Substitutions in a minibinder against FliW

The target is the flagellar assembly factor FliW.

Target sequence: MILQTKHFGELNIDEGKVITFPEGIPGFPDHKRYVFIFDEEDENSPFCWLQSVDDGDIAFALVNPLKIYSDYSPEVDNEHTEALGEFSESDLIVYAIVVVPEDITQMTANLKAPIIINIKTKIGMQVIAQNEEYEVKHKIFNDLQEYASAKEGV

Starting binder sequence: GKKKSGREYTKEELREVAKKMVDFIIEEKAKLDEKELIVSIYKTLKEVKEELGLKYEQIRRLFRELKEEAKKKDPKILAPIKLGYGIFMQSN

Predicted starting complex, target first:
């Protein structure tokens, strides 16, 4: 399937790699089909992207918060995760949506409401962690800069 | 979203853009502290992306050309820039 996208140009979408979000992502309830975009040339980039298959203008920047914070452990109510289908912990991948404002030093990651994907069922959802310590607007710029520096070995 | 330009820029065209950006960044470095310079560089990259309508592959090439041109004039001017071009790929 060929998709014209705002950020990534023309994509040839592999239907077998489509992730379904049955409830969408908050703010985008009608956009339920997504693919991952990874940076193939900048191996030090902390970002990947979730590109809507239904609207080429819609994509979310993501980080894997476990790469930055090894103790990140969101606690999610099992009743809220039934839509993911059956899973063991090793079947789940976790991402946080990143928002980059005009002053990029104020960028945030939503550690309170991670994106969780079951890689066996290819179903994803955004869930609210029960952890009181996690923030919706967690300032992450400095930590990402440090992560990227360590990967480059400069 | 914005669908400003559909044309493909050559490597040579992007290199000329990068040369102008390096000159601007050097001028900004003389006026700004490091935090302010980081903001200015990313803002400039974003503005160029939007004005020229650059897509993923072209912004990648622009950033690569920017690094190469910066090395010729001030090899450390982009050292504070760690996150690359990926920050421009997000929804409203």

Every structure and binding outcome here is a computational prediction, and none has been measured.

1. Would ordering K2Y/Y85K/I87F/M89L give us a better binder than the starting design? The binder's Lys2 has no steady partner, but in helix 4, Tyr85 hydrogen-bonds to target Asp39, Ile87 rests against Phe47 and Ile104, and Met89 meets His7, Phe8 and Trp49. No, the prediction is a worse binder. The variant cannot be placed reliably on FliW, so its contacts are unknown and no single substitution can take the blame. The starting design remains the running best.

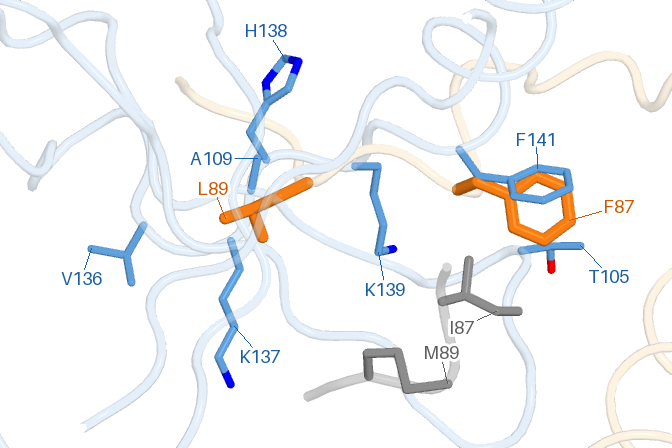
I87F/M89L overlaid on the earlier pose near target Thr105, Ala109 and Phe141, with old side chains gray, new ones orange and target residues blue. These views use one predicted model apiece and draw its polar contacts as dashes; some don't hold up in repeat predictions, and the text doesn't count them.

2. How does Q90R alter the interaction? In helix 4, the binder's Gln90 makes backbone-mediated hydrogen bonds with target His7 and Val100, and lies against that valine. The predicted interaction is diminished, and no dependable pose emerges. A long, charged arginine may be hard to accommodate on this partly nonpolar surface.

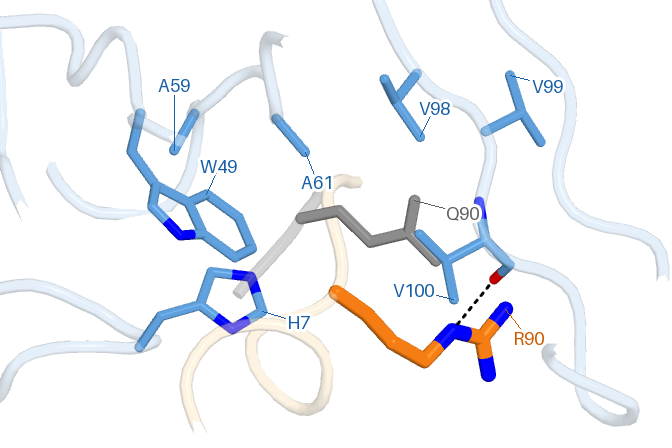
Q90R among target His7, Trp49, Ala59 and Val100.

3. Does Y42R/K46D/I87E/F88Y sacrifice binding strength? Binder Tyr42 and Ile87 both lean on target Ile104, with Ile87 also reaching Phe47, while binder Lys46 and Phe88 only graze Glu102 and His7, respectively. Yes, predicted strength is sacrificed. The bound arrangement becomes uncertain. Putting charges against hydrophobic side chains is a plausible cause, since charged groups give up water reluctantly, but the substitutions are not tested separately.

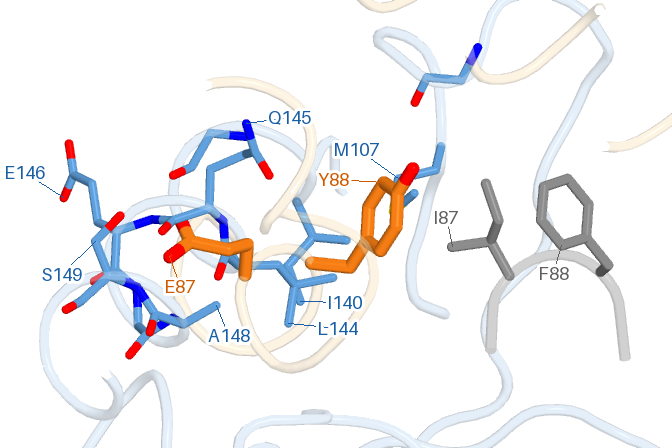
I87E/F88Y overlaid on the earlier pose, with target Ile104, Met107, Leu144 and Gln145.

4. Consider K35F/L83F/G84D/S91E: does it raise, lower or preserve binding? The binder's Lys35 touches target Thr105, and its Leu83 nestles among Pro46, Met107, Phe141 and Leu144. Its Gly84 skims Asp42, and its Ser91 hydrogen-bonds to the backbone of Ala59. The set lowers predicted binding. There is no trustworthy pose to inspect, though an aspartate introduced beside target Asp42 could be repelled.

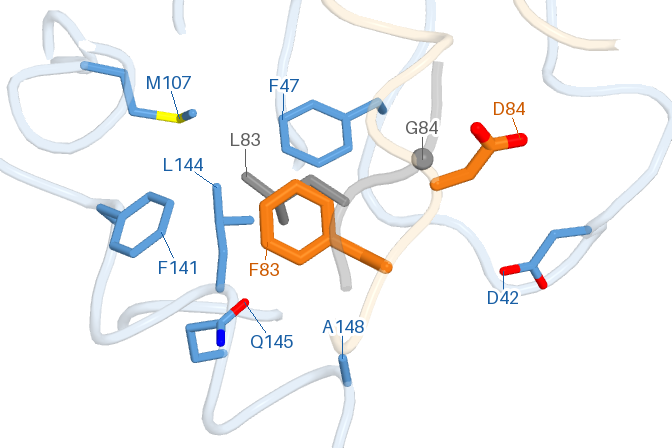
L83F/G84D beside target Asp42, Phe47, Phe141 and Leu144.

5. Would K46E/F88Q give us a better binder than we have now? Binder Lys46, in helix 2, only brushes target Glu102, and binder Phe88, in helix 4, hardly reaches His7. No, we should expect a worse one. The model finds no convincing placement, and such faint original contacts do not explain the loss.

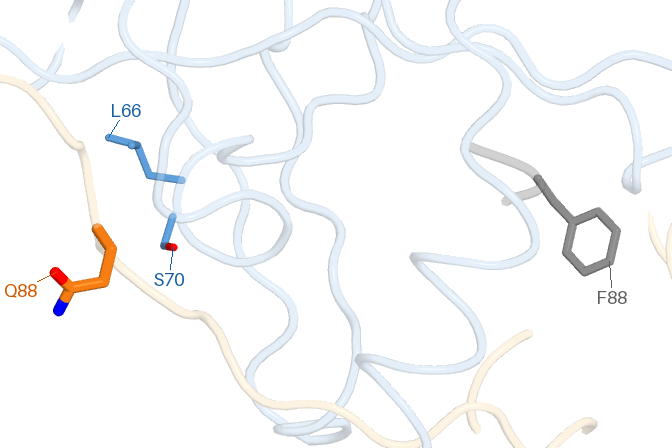
F88Q overlaid on the earlier pose, with target Leu66 and Ser70.

6. What does R60Y do to the interaction? Arg60, in the binder's helix 3, lies along target Glu41 and forms a salt bridge with it. The computed interaction is diminished. The tyrosine's contacts cannot be assigned with confidence, but a neutral ring cannot pair charges with glutamate, so losing the positive charge is the likely cost.

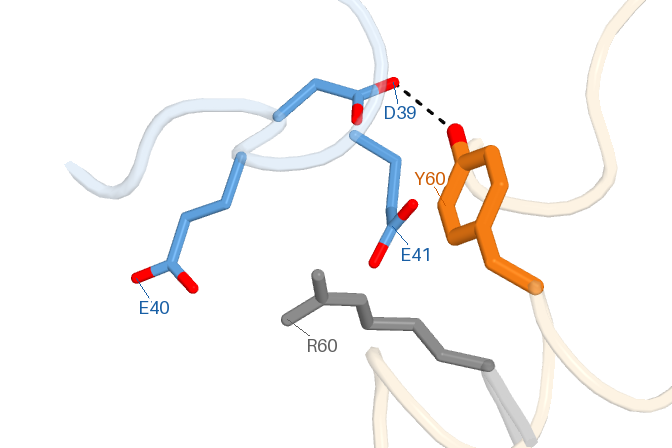
R60Y next to target Asp39, Glu40 and Glu41.

7. Is binding strength sacrificed by K2Y/K35N/I38Y/L83T? Binder Lys2 makes no lasting contact, Lys35 and Ile38 in helix 2 meet target Thr105 and Phe141, respectively, and binder Leu83 occupies the hydrophobic patch around Phe141 and Leu144. Yes, modelled strength falls, and the starting design is still the running best. No reliable pose results. Small, polar threonine may cover that patch poorly, although the other substitutions could also be responsible.

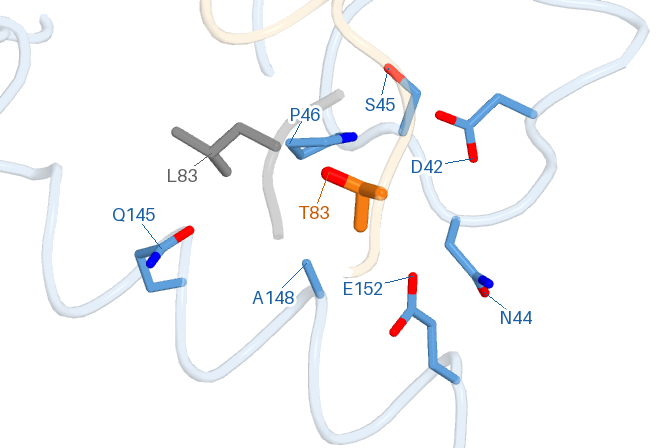
L83T overlaid on the earlier pose, with target Pro46, Gln145 and Ala148.

8. Does E34D/L83F/Q90A/S91M raise, lower or preserve binding? Binder Glu34, in helix 2, has no regular partner. In helix 4, Leu83 sits against target Pro46, Met107, Phe141 and Leu144, while binder Gln90 hydrogen-bonds with His7 and Val100, and binder Ser91 with Ala59. It raises predicted binding greatly, and this variant becomes the running best. The pose shifts: Phe83 now meets target Phe47, Phe141, Leu144, Gln145 and Ala148, Ala90 rests on Phe47, Met91 on Val100, and Asp34 grazes Gln145. Binder Lys35 gains target Phe141 and a hydrogen bond to Asn142, though binder Pro80 loses its backbone hydrogen bond to Gln145. The new seating may improve nonpolar packing, but no substitution earns the credit alone, and L83F also appears in the losing set of round 4.

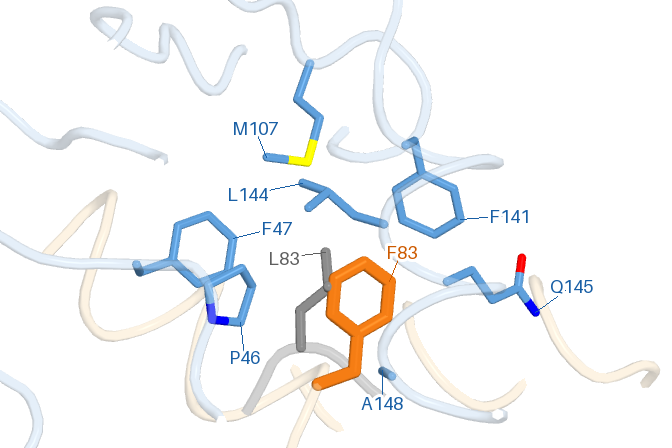
L83F among target Phe47, Phe141, Leu144, Gln145 and Ala148.

9. Would ordering F63M improve on the running best? Phe63, in the binder's helix 3, lies against target Glu41. No, it gives a far worse binder by prediction. Met63 keeps no steady contact, and although helix 4 picks up some packing, binder Arg60 loses its salt bridge to target Glu40 and helix 2 loses contacts with Gln145 and Ile104. The rigid ring probably helps hold the binder in position, a job that flexible methionine does less well.

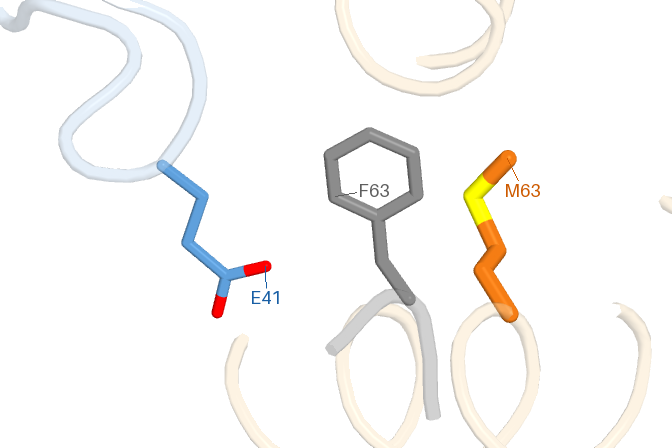
F63M beside target Glu41.

10. How does M89W change the interaction? Binder Met89, in helix 4, presses against target Trp49 and shares a backbone hydrogen bond with it. The modelled interaction is sharply diminished. The binder adopts a different pose, with Trp89 against target Val100, Met107 and Phe141. The bulky indole apparently does not fit where the slender methionine does, and finding other hydrophobic neighbours does not compensate.

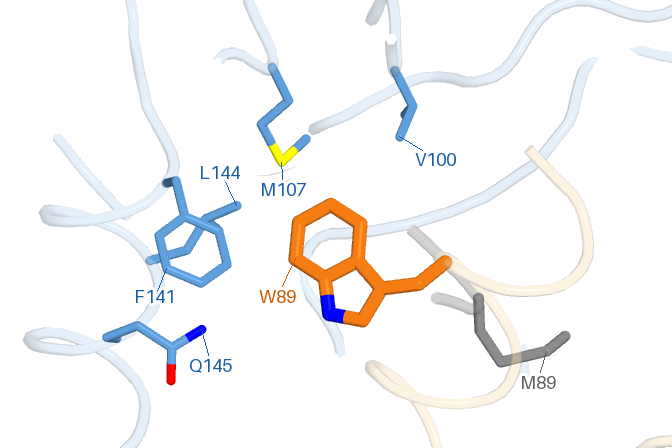
M89W with the old binder overlaid on the new pose, near target Val100, Met107 and Phe141.

11. Does I38M/Y56R/K82R/N92Q sacrifice binding strength? The binder's Ile38 contacts target Phe141 and Gln145, its Tyr56 covers His7 and Phe8, its Lys82 pairs with Glu152, and its Asn92 has a backbone hydrogen bond with His7. Yes, a great deal of predicted strength is lost. Met38 and Gln92 keep the same partners, but Arg56 retains only Phe8, and Arg82 moves its salt bridge to target Asp42. Binder Arg60 also lets go of Glu40. The missing aromatic ring or the redirected charge may be responsible, but this round cannot separate the causes.

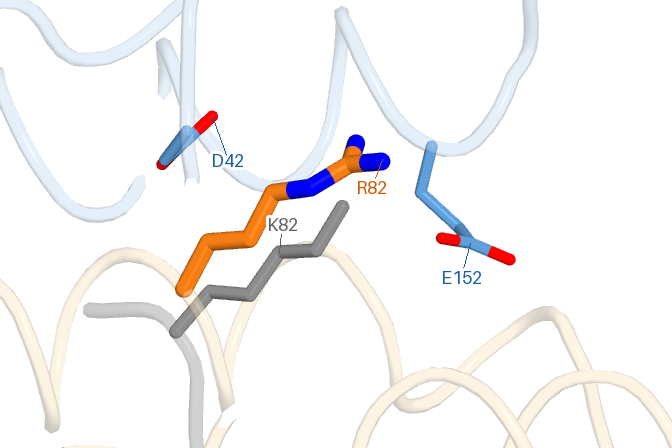
K82R with target Asp42 and Glu152.

12. Consider F63L/N92G: is binding raised, lowered or preserved? Binder Phe63 touches target Glu41, and the terminal Asn92 makes its backbone hydrogen bond with target His7. Computed binding is lowered by a wide margin. Leu63 has no stable partner, Gly92 just skims target Val100, and helix 2 rearranges its contacts. The echo of round 9 suggests that hydrophobicity alone cannot replace the ring at position 63, though the glycine may contribute too.

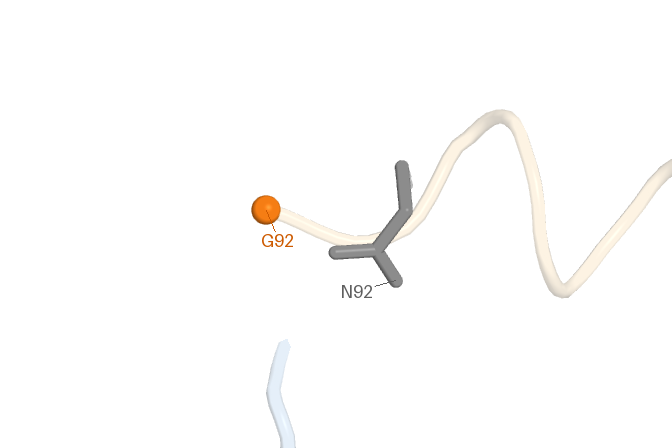
N92G with the old binder overlaid on the new pose and no target residue close enough to draw.

13. Would we get a better binder by ordering D34L/L78Y/A79L/F83Y? Binder Asp34 lightly touches target Gln145, binder Leu78 and Ala79 lie by Glu152, the leucine only marginally, and binder Phe83 fills the patch around Phe47, Phe141 and Leu144. No, a far worse binder is expected. Without a credible pose, the reason is speculative: a tyrosine hydroxyl may be costly to bury in that patch, or the larger residues at positions 78 and 79 may crowd the fit.

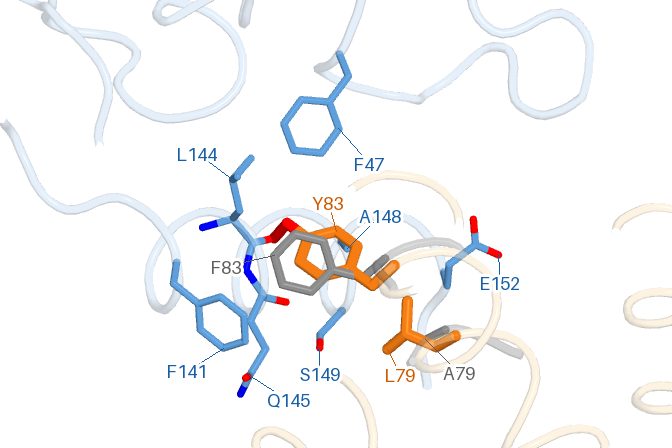
A79L/F83Y near target Phe47, Phe141, Leu144 and Glu152.

14. How does R60K affect the interaction? In the running best, binder Arg60 forms salt bridges with both Glu40 and Glu41 of the target. It leaves the predicted interaction essentially unaltered, and arginine stays. Lys60 keeps the bridge to Glu40 and still lies against Glu41. Taken with the tyrosine of round 6, this suggests that positive charge matters more here than the exact group carrying it.

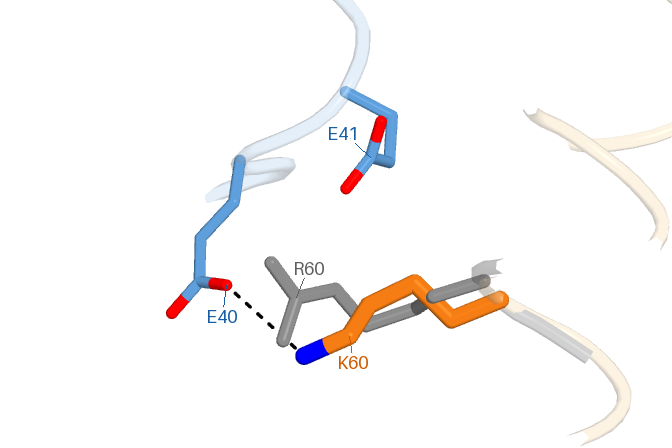
R60K beside target Glu40 and Glu41.

15. Does F83L/Y85W sacrifice binding strength? Binder Phe83 contacts target Phe47, Phe141, Leu144, Gln145 and Ala148, whereas binder Tyr85 now scarcely reaches Asp39 and Glu41. No, predicted strength improves, and both substitutions enter the running best. The restored Leu83 keeps only Leu144, Gln145 and Ala148, while Trp85 hydrogen-bonds to Asp39 and lies against Glu41. Binder Asn92 loses its hydrogen bond with His7. Tryptophan's broad ring and NH donor plausibly suit the acidic loop, but its effect is not isolated from the leucine's.

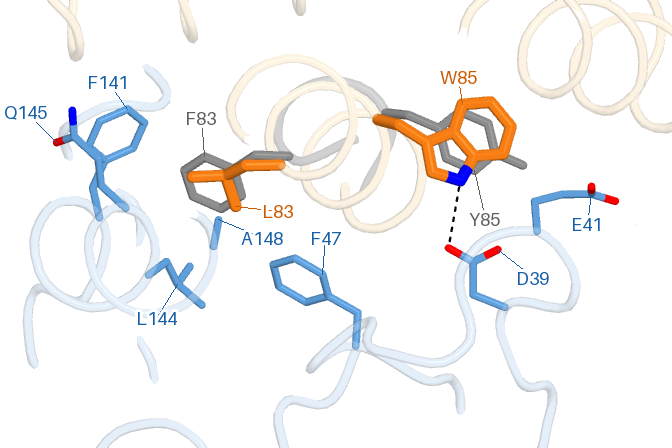
F83L/Y85W with target Asp39, Glu41, Phe141 and Leu144.

16. Does M91S raise, lower or preserve binding? Met91, at the end of the binder's helix 4, rests on target Val100. It raises modelled binding and is carried into the running best. Ser91 touches the same valine, so the contacts do not explain the gain, though a small polar residue may sit more comfortably at this helix end. Since serine is the starting residue, the methionine may have been a passenger in round 8.

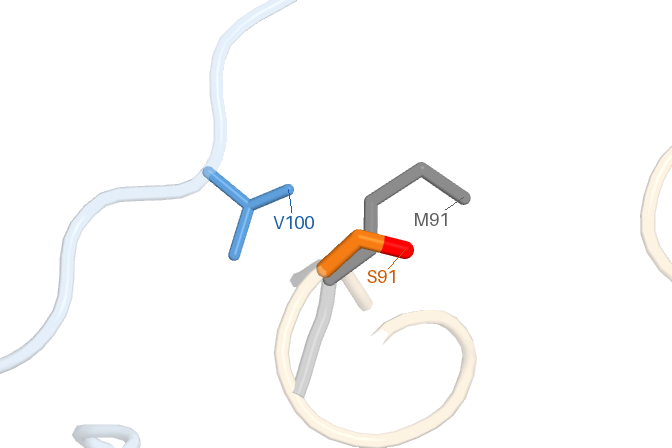
M91S beside target Val100.

The best design overall is that of round 16, which carries E34D/Y85W/Q90A. It is predicted to bind far better than the start, and its interface is modelled with confidence.

Final sequence: GKKKSGREYTKEELREVAKKMVDFIIEEKAKLDDKELIVSIYKTLKEVKEELGLKYEQIRRLFRELKEEAKKKDPKILAPIKLGWGIFMASN

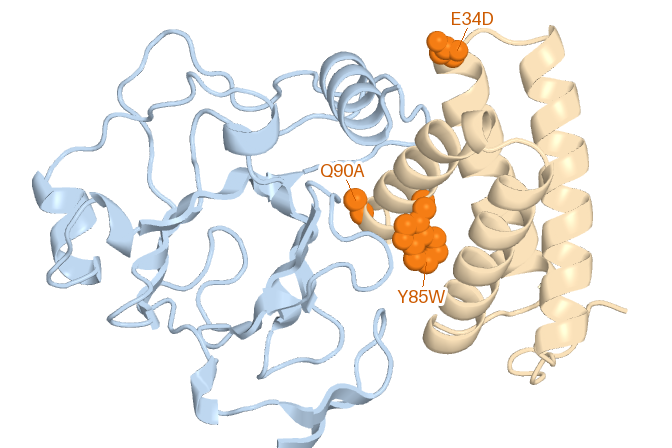
The whole final complex, with the target pale blue, the binder pale orange and the E34D/Y85W/Q90A side chains as orange spheres.

What, then, does FliW want from a binder? At the target's acidic loop, Asp39 to Glu41, the predictions favor positive charge and aromatic rings: arginine or lysine at binder position 60, phenylalanine at 63, and probably tryptophan at 85. Binder Arg64, never varied, adds a salt bridge to Glu41, while binder Lys82 pairs with target Glu152 elsewhere.

On the target's hydrophobic surface, the predictions favor nonpolar side chains of moderate size. Binder Ile38 meets Phe141, Leu83 meets Leu144 and Ala148, Ile87 sits among Phe47, Ile104, Met107 and Phe141, and Met89 lies on Trp49. Binder Tyr42 and Tyr56 extend this packing, and small residues, alanine at 90 and serine at 91, suit the end of helix 4.

The clearest things to avoid, each predicted to weaken binding by itself, are tyrosine at 60, methionine at 63 or 91, tryptophan at 89 and arginine at 90. Polar or charged residues at 83 and 87 also look unfavorable, though that evidence comes only from combined substitutions.